# An antibody Fv against a heavy metal transporter

The most distinctive residue at this site is a loop cysteine, the first of a Cys-Gly-Gly-Cys motif at the start of a helix. It belongs to our target, a small, acidic heavy metal transporter domain.

Target sequence: MSRTITVEGMSCGGCESTVEDALEGVAGVDSASADRERDAATVEGDADPDALVAAVEDAGYDASA

Starting Fv: VH: QVQLVQSGAEVKKPGSSVKVSCKASGGTLSNLGISWVRQAPGQGLEWMGWIKAHNGKTNYAQKFQGRVIITADESSNTAYMELNSLKSEDTAVYYCAKGQWYYTGVYYYFGSLGLDIWGQGTMVTVSS VL: DIVLTQTPLSLPVSLGDQASISCRSSQSFVAGNGVTFLHWYLQKPGQSPKLLIYKVSNRLSGVPDRFSGSGSGTDFTLKISRVEAEDLGVYFCSQVFFGFIYTFGAGTKLELK

The two are predicted to dock like this:
Amino acid sequence: MSRTITVEGMSCGGCESTVEDALEGVAGVDSASADRERDAATVEGDADPDALVAAVEDAGYDASA
Amino acid sequence: QVQLVQSGAEVKKPGSSVKVSCKASGGTLSNLGISWVRQAPGQGLEWMGWIKAHNGKTNYAQKFQGRVIITADESSNTAYMELNSLKSEDTAVYYCAKGQWYYTGVYYYFGSLGLDIWGQGTMVTVSS
Amino acid sequence: DIVLTQTPLSLPVSLGDQASISCRSSQSFVAGNGVTFLHWYLQKPGQSPKLLIYKVSNRLSGVPDRFSGSGSGTDFTLKISRVEAEDLGVYFCSQVFFGFIYTFGAGTKLELK
Repeated sequence: MSRTITVEGMSCGGCESTVEDALEGVAGVDSASADRERDAATVEGDADPDALVAAVEDAGYDASA
Repeated sequence: QVQLVQSGAEVKKPGSSVKVSCKASGGTLSNLGISWVRQAPGQGLEWMGWIKAHNGKTNYAQKFQGRVIITADESSNTAYMELNSLKSEDTAVYYCAKGQWYYTGVYYYFGSLGLDIWGQGTMVTVSS
Repeated sequence: DIVLTQTPLSLPVSLGDQASISCRSSQSFVAGNGVTFLHWYLQKPGQSPKLLIYKVSNRLSGVPDRFSGSGSGTDFTLKISRVEAEDLGVYFCSQVFFGFIYTFGAGTKLELK
């Protein structure tokens, strides 16, 4: 199952890696890919969208599902 | 309160490997993130990598990529750091430390990622 | 990678002095929501490092209020309002950001004159 969330404030490639790492720690996530040029991250797996947003915000970025 | 207790000092020859243990007590390792940091005699602190104990995911400092293996064993409540192809410049005290981060049951809460509990350190001496 | 430069490397003091330690980063590492993961540690002689201040200015529980952290952008400061004997040792600033990679400054040794 694929889901895209909005992620703002990713100014560099290191920011994408941080967001990907945070998302990959969420229960049910198989993989994550962040794209700072689109202000988005794509998540594969069956994960609670509220948990995805919480994980990204805890890592220091604004997110919305 | 979680405490981290490390294995004893080791003397190693160049080219060999060392595996240092870090046992958690007063808490469960599986909810923690564990970092390894070393300090050569009279020098500063150098981060080597971390492990998220609940799922075994690791991240290694570029300098140590390919030489370091960090693992966690939930059944023994112990994390390990293995450093291969030892050189004399690897002589250092090796610390494990837990971060201000934990697994909530749904995701890893990272908080500050500050290293708030440290093991006592393990001296590894590499000499011929 | 982010390089943290601490000044001074050695800071001789008398007990009761105010002390100030600088940490400057090679680039900004402010997260998208404005958070800065800049931390301060103290390592007393013969001991493991101990976390004092996290996220620039937050004291860890049990750290005396004579310690304060401040700064923004690339310039950060740790201040001790009245140095006590238990405060002597080496202070390290640290960051963790891009990809959850930790780096440390070289340290500042706080020692008696």

The interfaces are model-generated and the binding effects are predicted from them, so neither is measured. Numbering runs sequentially along each chain, not by an antibody scheme. Each step modifies the parent, meaning the best design so far.

## The CDR3 loops and heavy-chain CDR2

The first step combines heavy-chain Lys57Ser and Gly111Phe with light-chain Phe98Gly and Phe100His. Judged against the parent, the variant's predicted hold on the target is looser. It gives up a positive charge and two phenyl rings while adding bulk at a glycine. Neither design can be placed reliably on the target, so contacts cannot explain the loss.

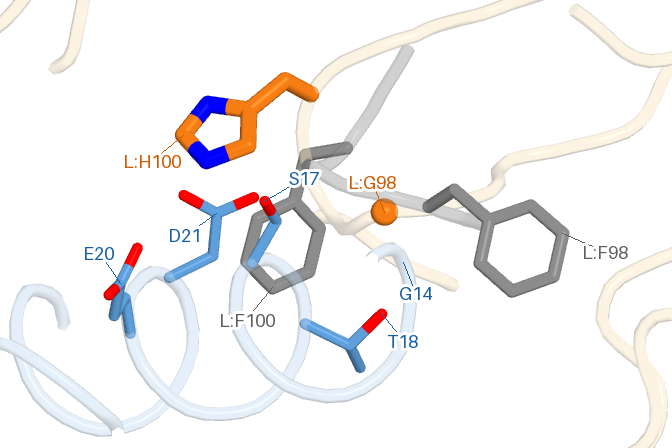
Light-chain Phe100His and Phe98Gly near target Gly14, Thr18 and Asp21, with the parent overlaid on the variant's pose, old side chains gray, new ones orange and target residues blue. Throughout, dashed lines are the polar contacts of just the one model drawn; some don't hold up in repeat predictions, and the text doesn't count them.

Owing to heavy-chain Lys52Gly, the modelled complex weakens. Again there is no dependable pose, though removing the side chain may cost contact surface or loosen CDR2.

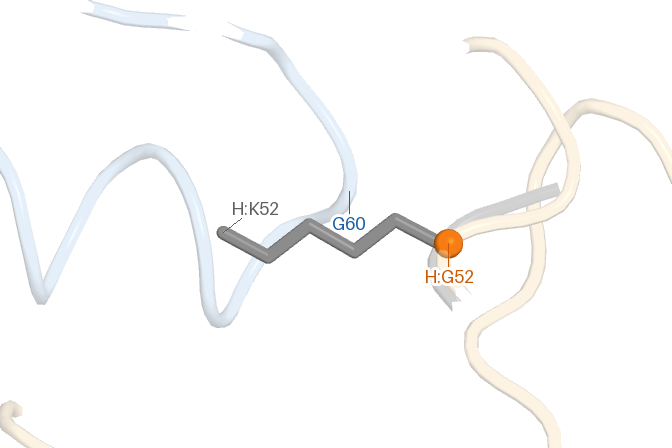
Heavy-chain Lys52Gly, shown with target Gly60.

With heavy-chain Tyr107Pro and Tyr109Ser plus light-chain Ala31Gly and Phe100Ser, the Fv is predicted to bind more loosely. Three aromatic side chains go at once, but without a settled pose the cause stays open. The starting design remains the parent.

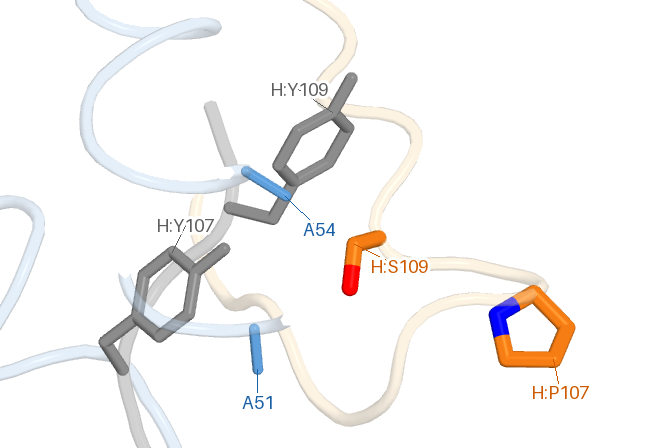
Heavy-chain Tyr107Pro and Tyr109Ser near target Ala51 and Ala54.

What is modelled next is heavy-chain Tyr109Arg, and it appears to enhance binding. The Fv now takes a definite pose, with the arginine just brushing Asp58 on a target helix. So slight a contact explains little, but a long, positive side chain plausibly suits this acidic surface. This variant becomes the parent.

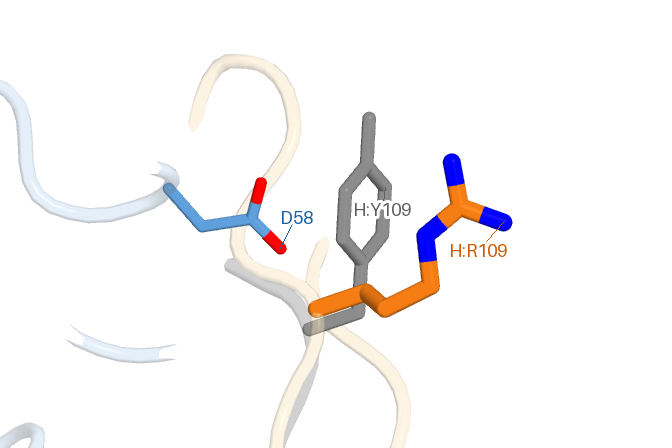
Heavy-chain Tyr109Arg beside target Asp58.

## Along the target's helices and adjoining loops

Heavy-chain Tyr107Glu and Tyr108Ile with light-chain Asn33Tyr point to a large predicted affinity loss. In the parent, heavy-chain Tyr107 rests on target Val26, Ala54 and Ala55, and its neighbour grazes target Gly25 and Asp58. Light-chain Asn33 pairs backbone to backbone with target Gly60. The variant has no reliable pose. A carboxylate on a nonpolar patch could be responsible, as could a bulky ring at a close backbone contact.

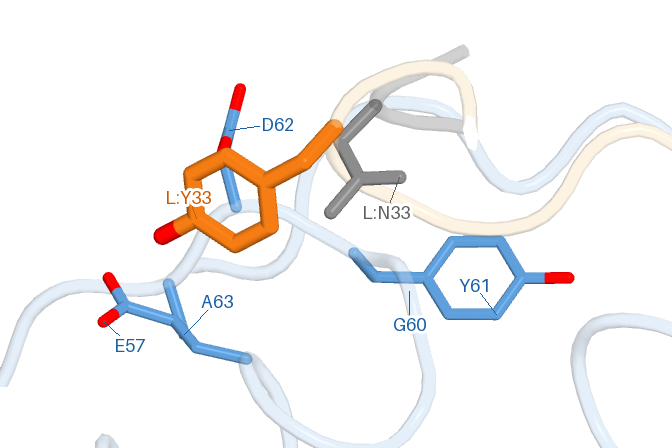
Light-chain Asn33Tyr, laid onto the parent's pose near target Glu57, Gly60 and Tyr61.

Compared with the parent's, the heavy-chain Asn55Gln variant's computed hold is neither firmer nor looser. Asparagine only skims target Glu24, whereas glutamine, one methylene longer, hydrogen-bonds to its backbone and lies against target Gly25. Heavy-chain Arg109 also gains a salt bridge to target Asp58. The added contacts bring no clear benefit, so asparagine stays.

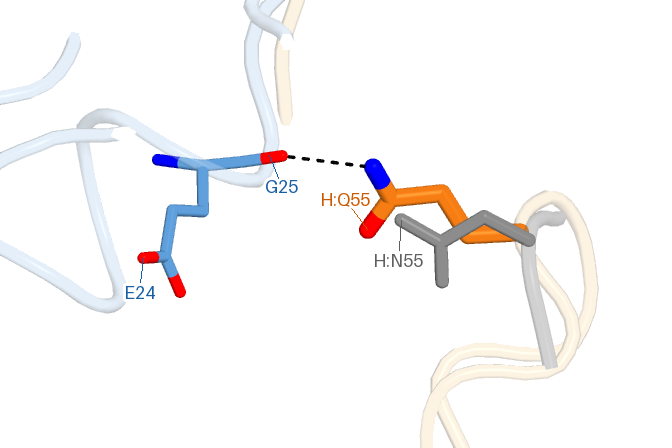
Heavy-chain Asn55Gln beside target Glu24 and Gly25.

With heavy-chain Leu29Val, Tyr107Pro and Arg109Ser and light-chain Phe100Ala, the predicted complex weakens sharply, and its pose becomes uncertain. Heavy-chain Leu29 has no lasting target contact in the parent. The other replacements remove the tyrosine on the nonpolar patch, the arginine near target Asp58 and the ring covering target Thr18 and Asp21. Any of these losses could matter.

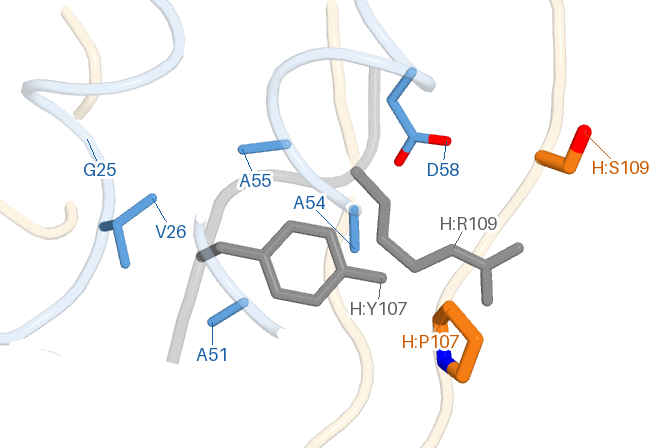
Heavy-chain Tyr107Pro and Arg109Ser, laid onto the parent's pose near target Val26, Ala54, Ala55 and Asp58.

As for heavy-chain Lys52Asn and Tyr107Leu with light-chain Phe98His, this Fv is expected to bind more loosely. In the parent, the lysine hydrogen-bonds to the backbone of target Asp21, and the phenylalanine covers target Cys12 and Gly14 in the cysteine motif. Asparagine may lack the reach and histidine may be too polar, but the variant cannot be positioned well enough to tell.

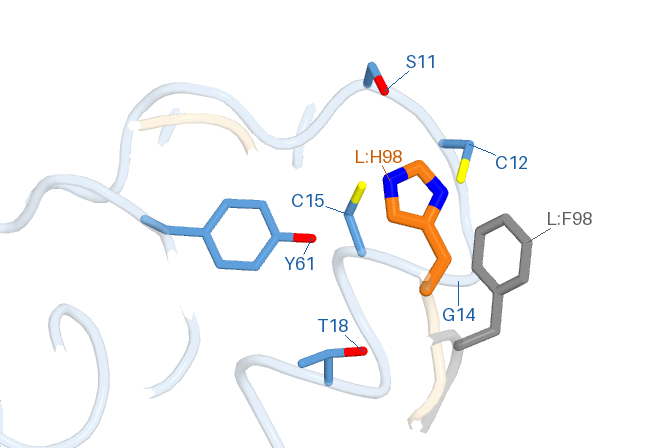
Light-chain Phe98His near target Cys12, Gly14 and Cys15.

## Around target Asp58 and Asp21

Modelling heavy-chain Phe110Tyr appears to leave binding about unchanged. Either ring sits against target Ala22, Asp58 and Ala59, so the hydroxyl seems tolerated but unneeded. The salt bridge from heavy-chain Arg109 to target Asp58 shows up here too, but the parent stands.

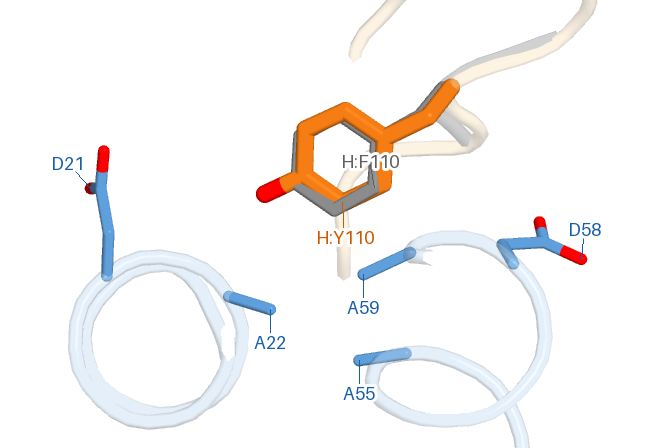
Heavy-chain Phe110Tyr beside target Ala22, Asp58 and Ala59.

Heavy-chain Trp101Glu and Phe110Leu with light-chain Gly99Leu signal a large predicted affinity gain. Light-chain Leu99 keeps the glycine's backbone hydrogen bond to target Thr18 and adds side-chain contact with target Ser17. Heavy-chain Leu110 trades the ring's packing for a backbone hydrogen bond to target Asp58, while heavy-chain position 101 has no persistent target contact before or after.

Elsewhere, heavy-chain His54 meets target Gly25, and heavy-chain Asn55 bonds to the backbone of target Glu24. Heavy-chain Tyr107 leaves target Val26 and Ala55 for Asp50, and heavy-chain Val106 loses its backbone bond to target Ala27. This suggests that the Fv reseats, though no single replacement can take the credit. All three carry forward.

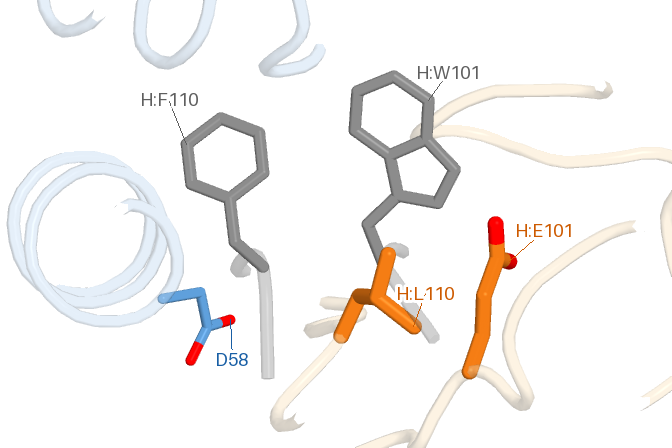
Heavy-chain Phe110Leu and Trp101Glu with target Asp58, the parent overlaid on the variant's pose.

The next step brings heavy-chain Lys52Phe, Leu110Phe and Asp116Ala with light-chain Leu99Asn. Against the parent, its predicted hold is firmer. Heavy-chain Phe52 gives up the lysine's hydrogen bond and spreads over target Asp21, Glu24 and Gly25, where the glycine presumably leaves room for a ring. Light-chain Asn99 keeps the leucine's contacts and adds hydrogen bonds to target Ser17 and Asp21, natural partners for an amide.

The restored heavy-chain Phe110 lies on target Ala22, Ala55 and Asp58 and retains the backbone bond. Heavy-chain position 116 makes no lasting target contact in either form. Heavy-chain Trp50, His54 and Lys57 gain contacts with target Asp21, Val26 and Glu24, respectively. All four replacements are kept, their separate contributions unknown.

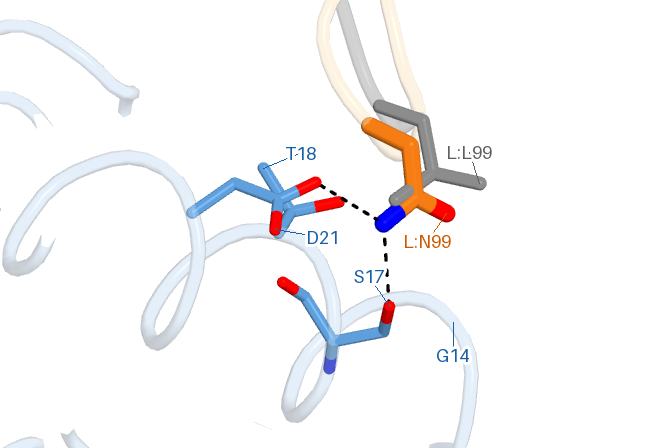
Light-chain Leu99Asn beside target Ser17, Thr18 and Asp21.

## Heavy-chain CDR2 and the light-chain loops

Owing to heavy-chain Phe52Leu with light-chain Gly32Pro and Phe37Trp, the modelled complex weakens greatly. The leucine keeps target Glu24 and Gly25 but loses Asp21. The proline meets target Gly9 and Tyr61 but forfeits the backbone bond to target Gly60, perhaps because it has no amide hydrogen. The tryptophan keeps target Ala59 but also leaves Gly60. Although light-chain Asn33 gains a bond to the backbone of target Glu57, heavy-chain His54 and Asn55 lose theirs to target Val26 and Glu24, and heavy-chain Tyr107 leaves target Asp50.

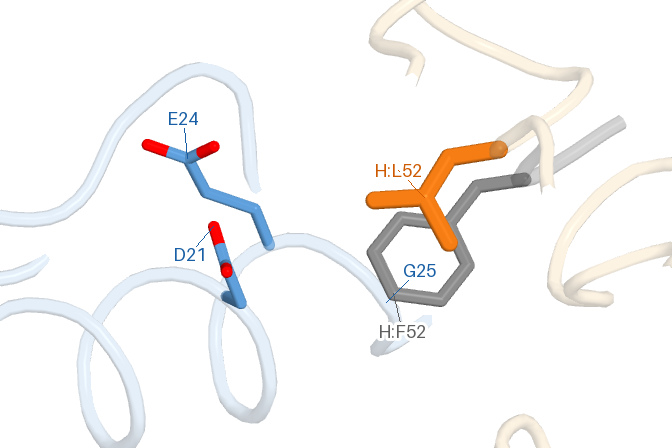
Heavy-chain Phe52Leu beside target Asp21, Glu24 and Gly25.

With light-chain Tyr102Arg, the Fv is predicted to bind more tightly. Neither side chain steadily touches the target, and packing is lost between heavy-chain Lys57 and target Glu24, and between heavy-chain Phe110 and target Ala55 and Asp58. The contacts do not explain the gain, though longer-range attraction to the acidic target might. The arginine joins the parent.

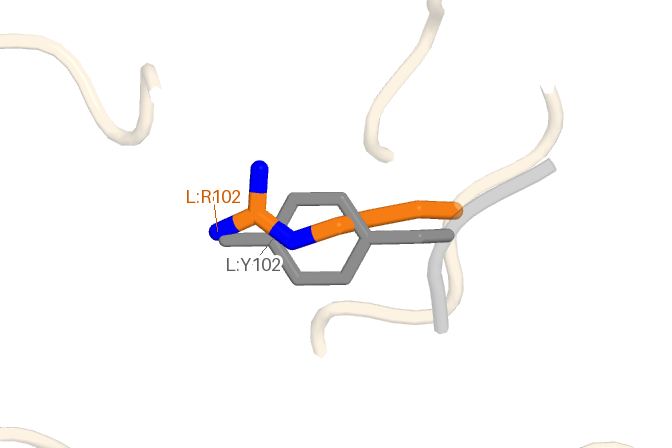
Light-chain Tyr102Arg, with no target residue near enough to draw.

## The helix face at target Asp50

Here the model tests heavy-chain Tyr107Leu, which appears to leave binding essentially unaffected. Tyrosine spans target Asp50, Ala51 and Ala54, whereas leucine reaches only Asp50, and heavy-chain Phe110 regains packing against target Asp58. The ring seems dispensable in this setting, but the parent is retained.

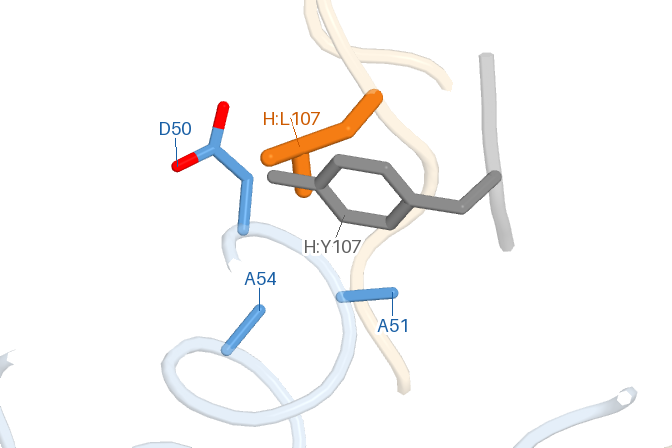
Heavy-chain Tyr107Leu near target Asp50, Ala51 and Ala54.

Heavy-chain Asn55Gly and Tyr107Phe with light-chain Phe100Ile flag a large computed affinity loss, and no dependable pose remains. Glycine removes the amide that bonds to the backbone of target Glu24, and branched isoleucine replaces a flat ring spanning target Thr18, Asp21, Ala22 and Ala59. Since heavy-chain position 107 tolerates leucine, I suspect those two replacements, though neither is tested alone.

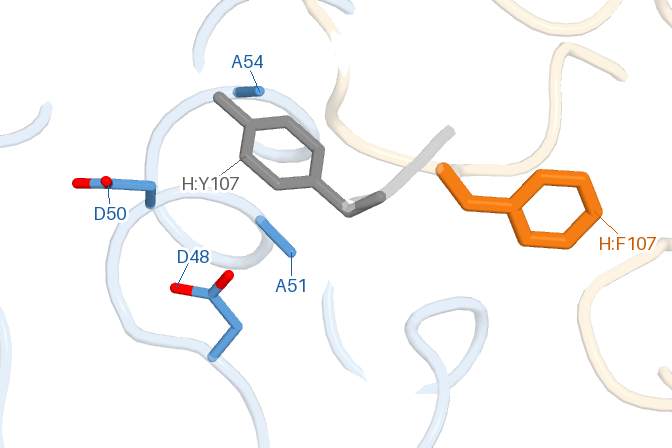
Heavy-chain Tyr107Phe, laid onto the parent's pose near target Asp48, Asp50, Ala51 and Ala54.

## The whole interface

The best design carries heavy-chain Lys52Phe, Trp101Glu, Tyr109Arg and Asp116Ala with light-chain Gly99Asn and Tyr102Arg. Its predicted binding is far better than the starting design's, and its modelled interface is well defined.

Its sequence: VH: QVQLVQSGAEVKKPGSSVKVSCKASGGTLSNLGISWVRQAPGQGLEWMGWIFAHNGKTNYAQKFQGRVIITADESSNTAYMELNSLKSEDTAVYYCAKGQEYYTGVYYRFGSLGLAIWGQGTMVTVSS VL: DIVLTQTPLSLPVSLGDQASISCRSSQSFVAGNGVTFLHWYLQKPGQSPKLLIYKVSNRLSGVPDRFSGSGSGTDFTLKISRVEAEDLGVYFCSQVFFNFIRTFGAGTKLELK

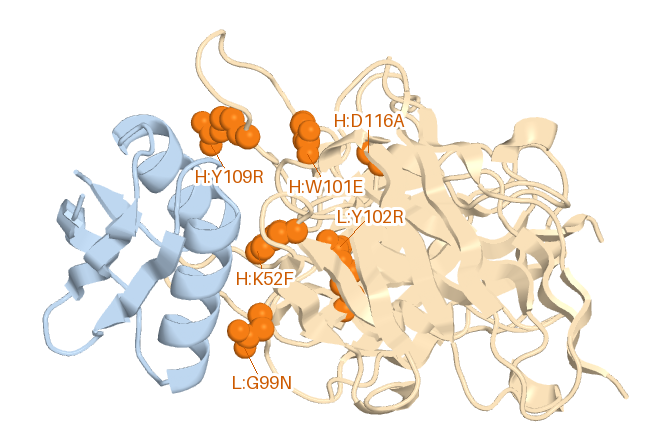
The final complex, with the target pale blue, the Fv pale orange and side chains that differ from the start as orange spheres.

The predictions favor well-placed positive charge: arginines at heavy-chain 109 and light-chain 102 are the only replacements that help when made alone. In the best design, heavy-chain Arg109 forms a salt bridge with target Asp58, which the backbones of heavy-chain Phe110 and Gly111 also hold. Heavy-chain Lys57 pairs with target Asp21 and Glu24.

On the less direct evidence of combined replacements, they favor flat rings along the first helix and cysteine motif, at heavy-chain 52 and light-chain 98 and 100. Amides suit light-chain 99, facing target Ser17 and Asp21, and heavy-chain 55, facing the backbone of target Glu24. Light-chain Gly32 and Asn33 supply backbone pairing with target Gly60. There is some latitude at heavy-chain 107, which accepts leucine, and heavy-chain 110, which accepts tyrosine.

The predictions disfavor glycine at heavy-chain 52, along with combinations that remove the light-chain CDR3 phenylalanines, put proline or glutamate at heavy-chain 107, or bring proline or larger rings up against target Gly60.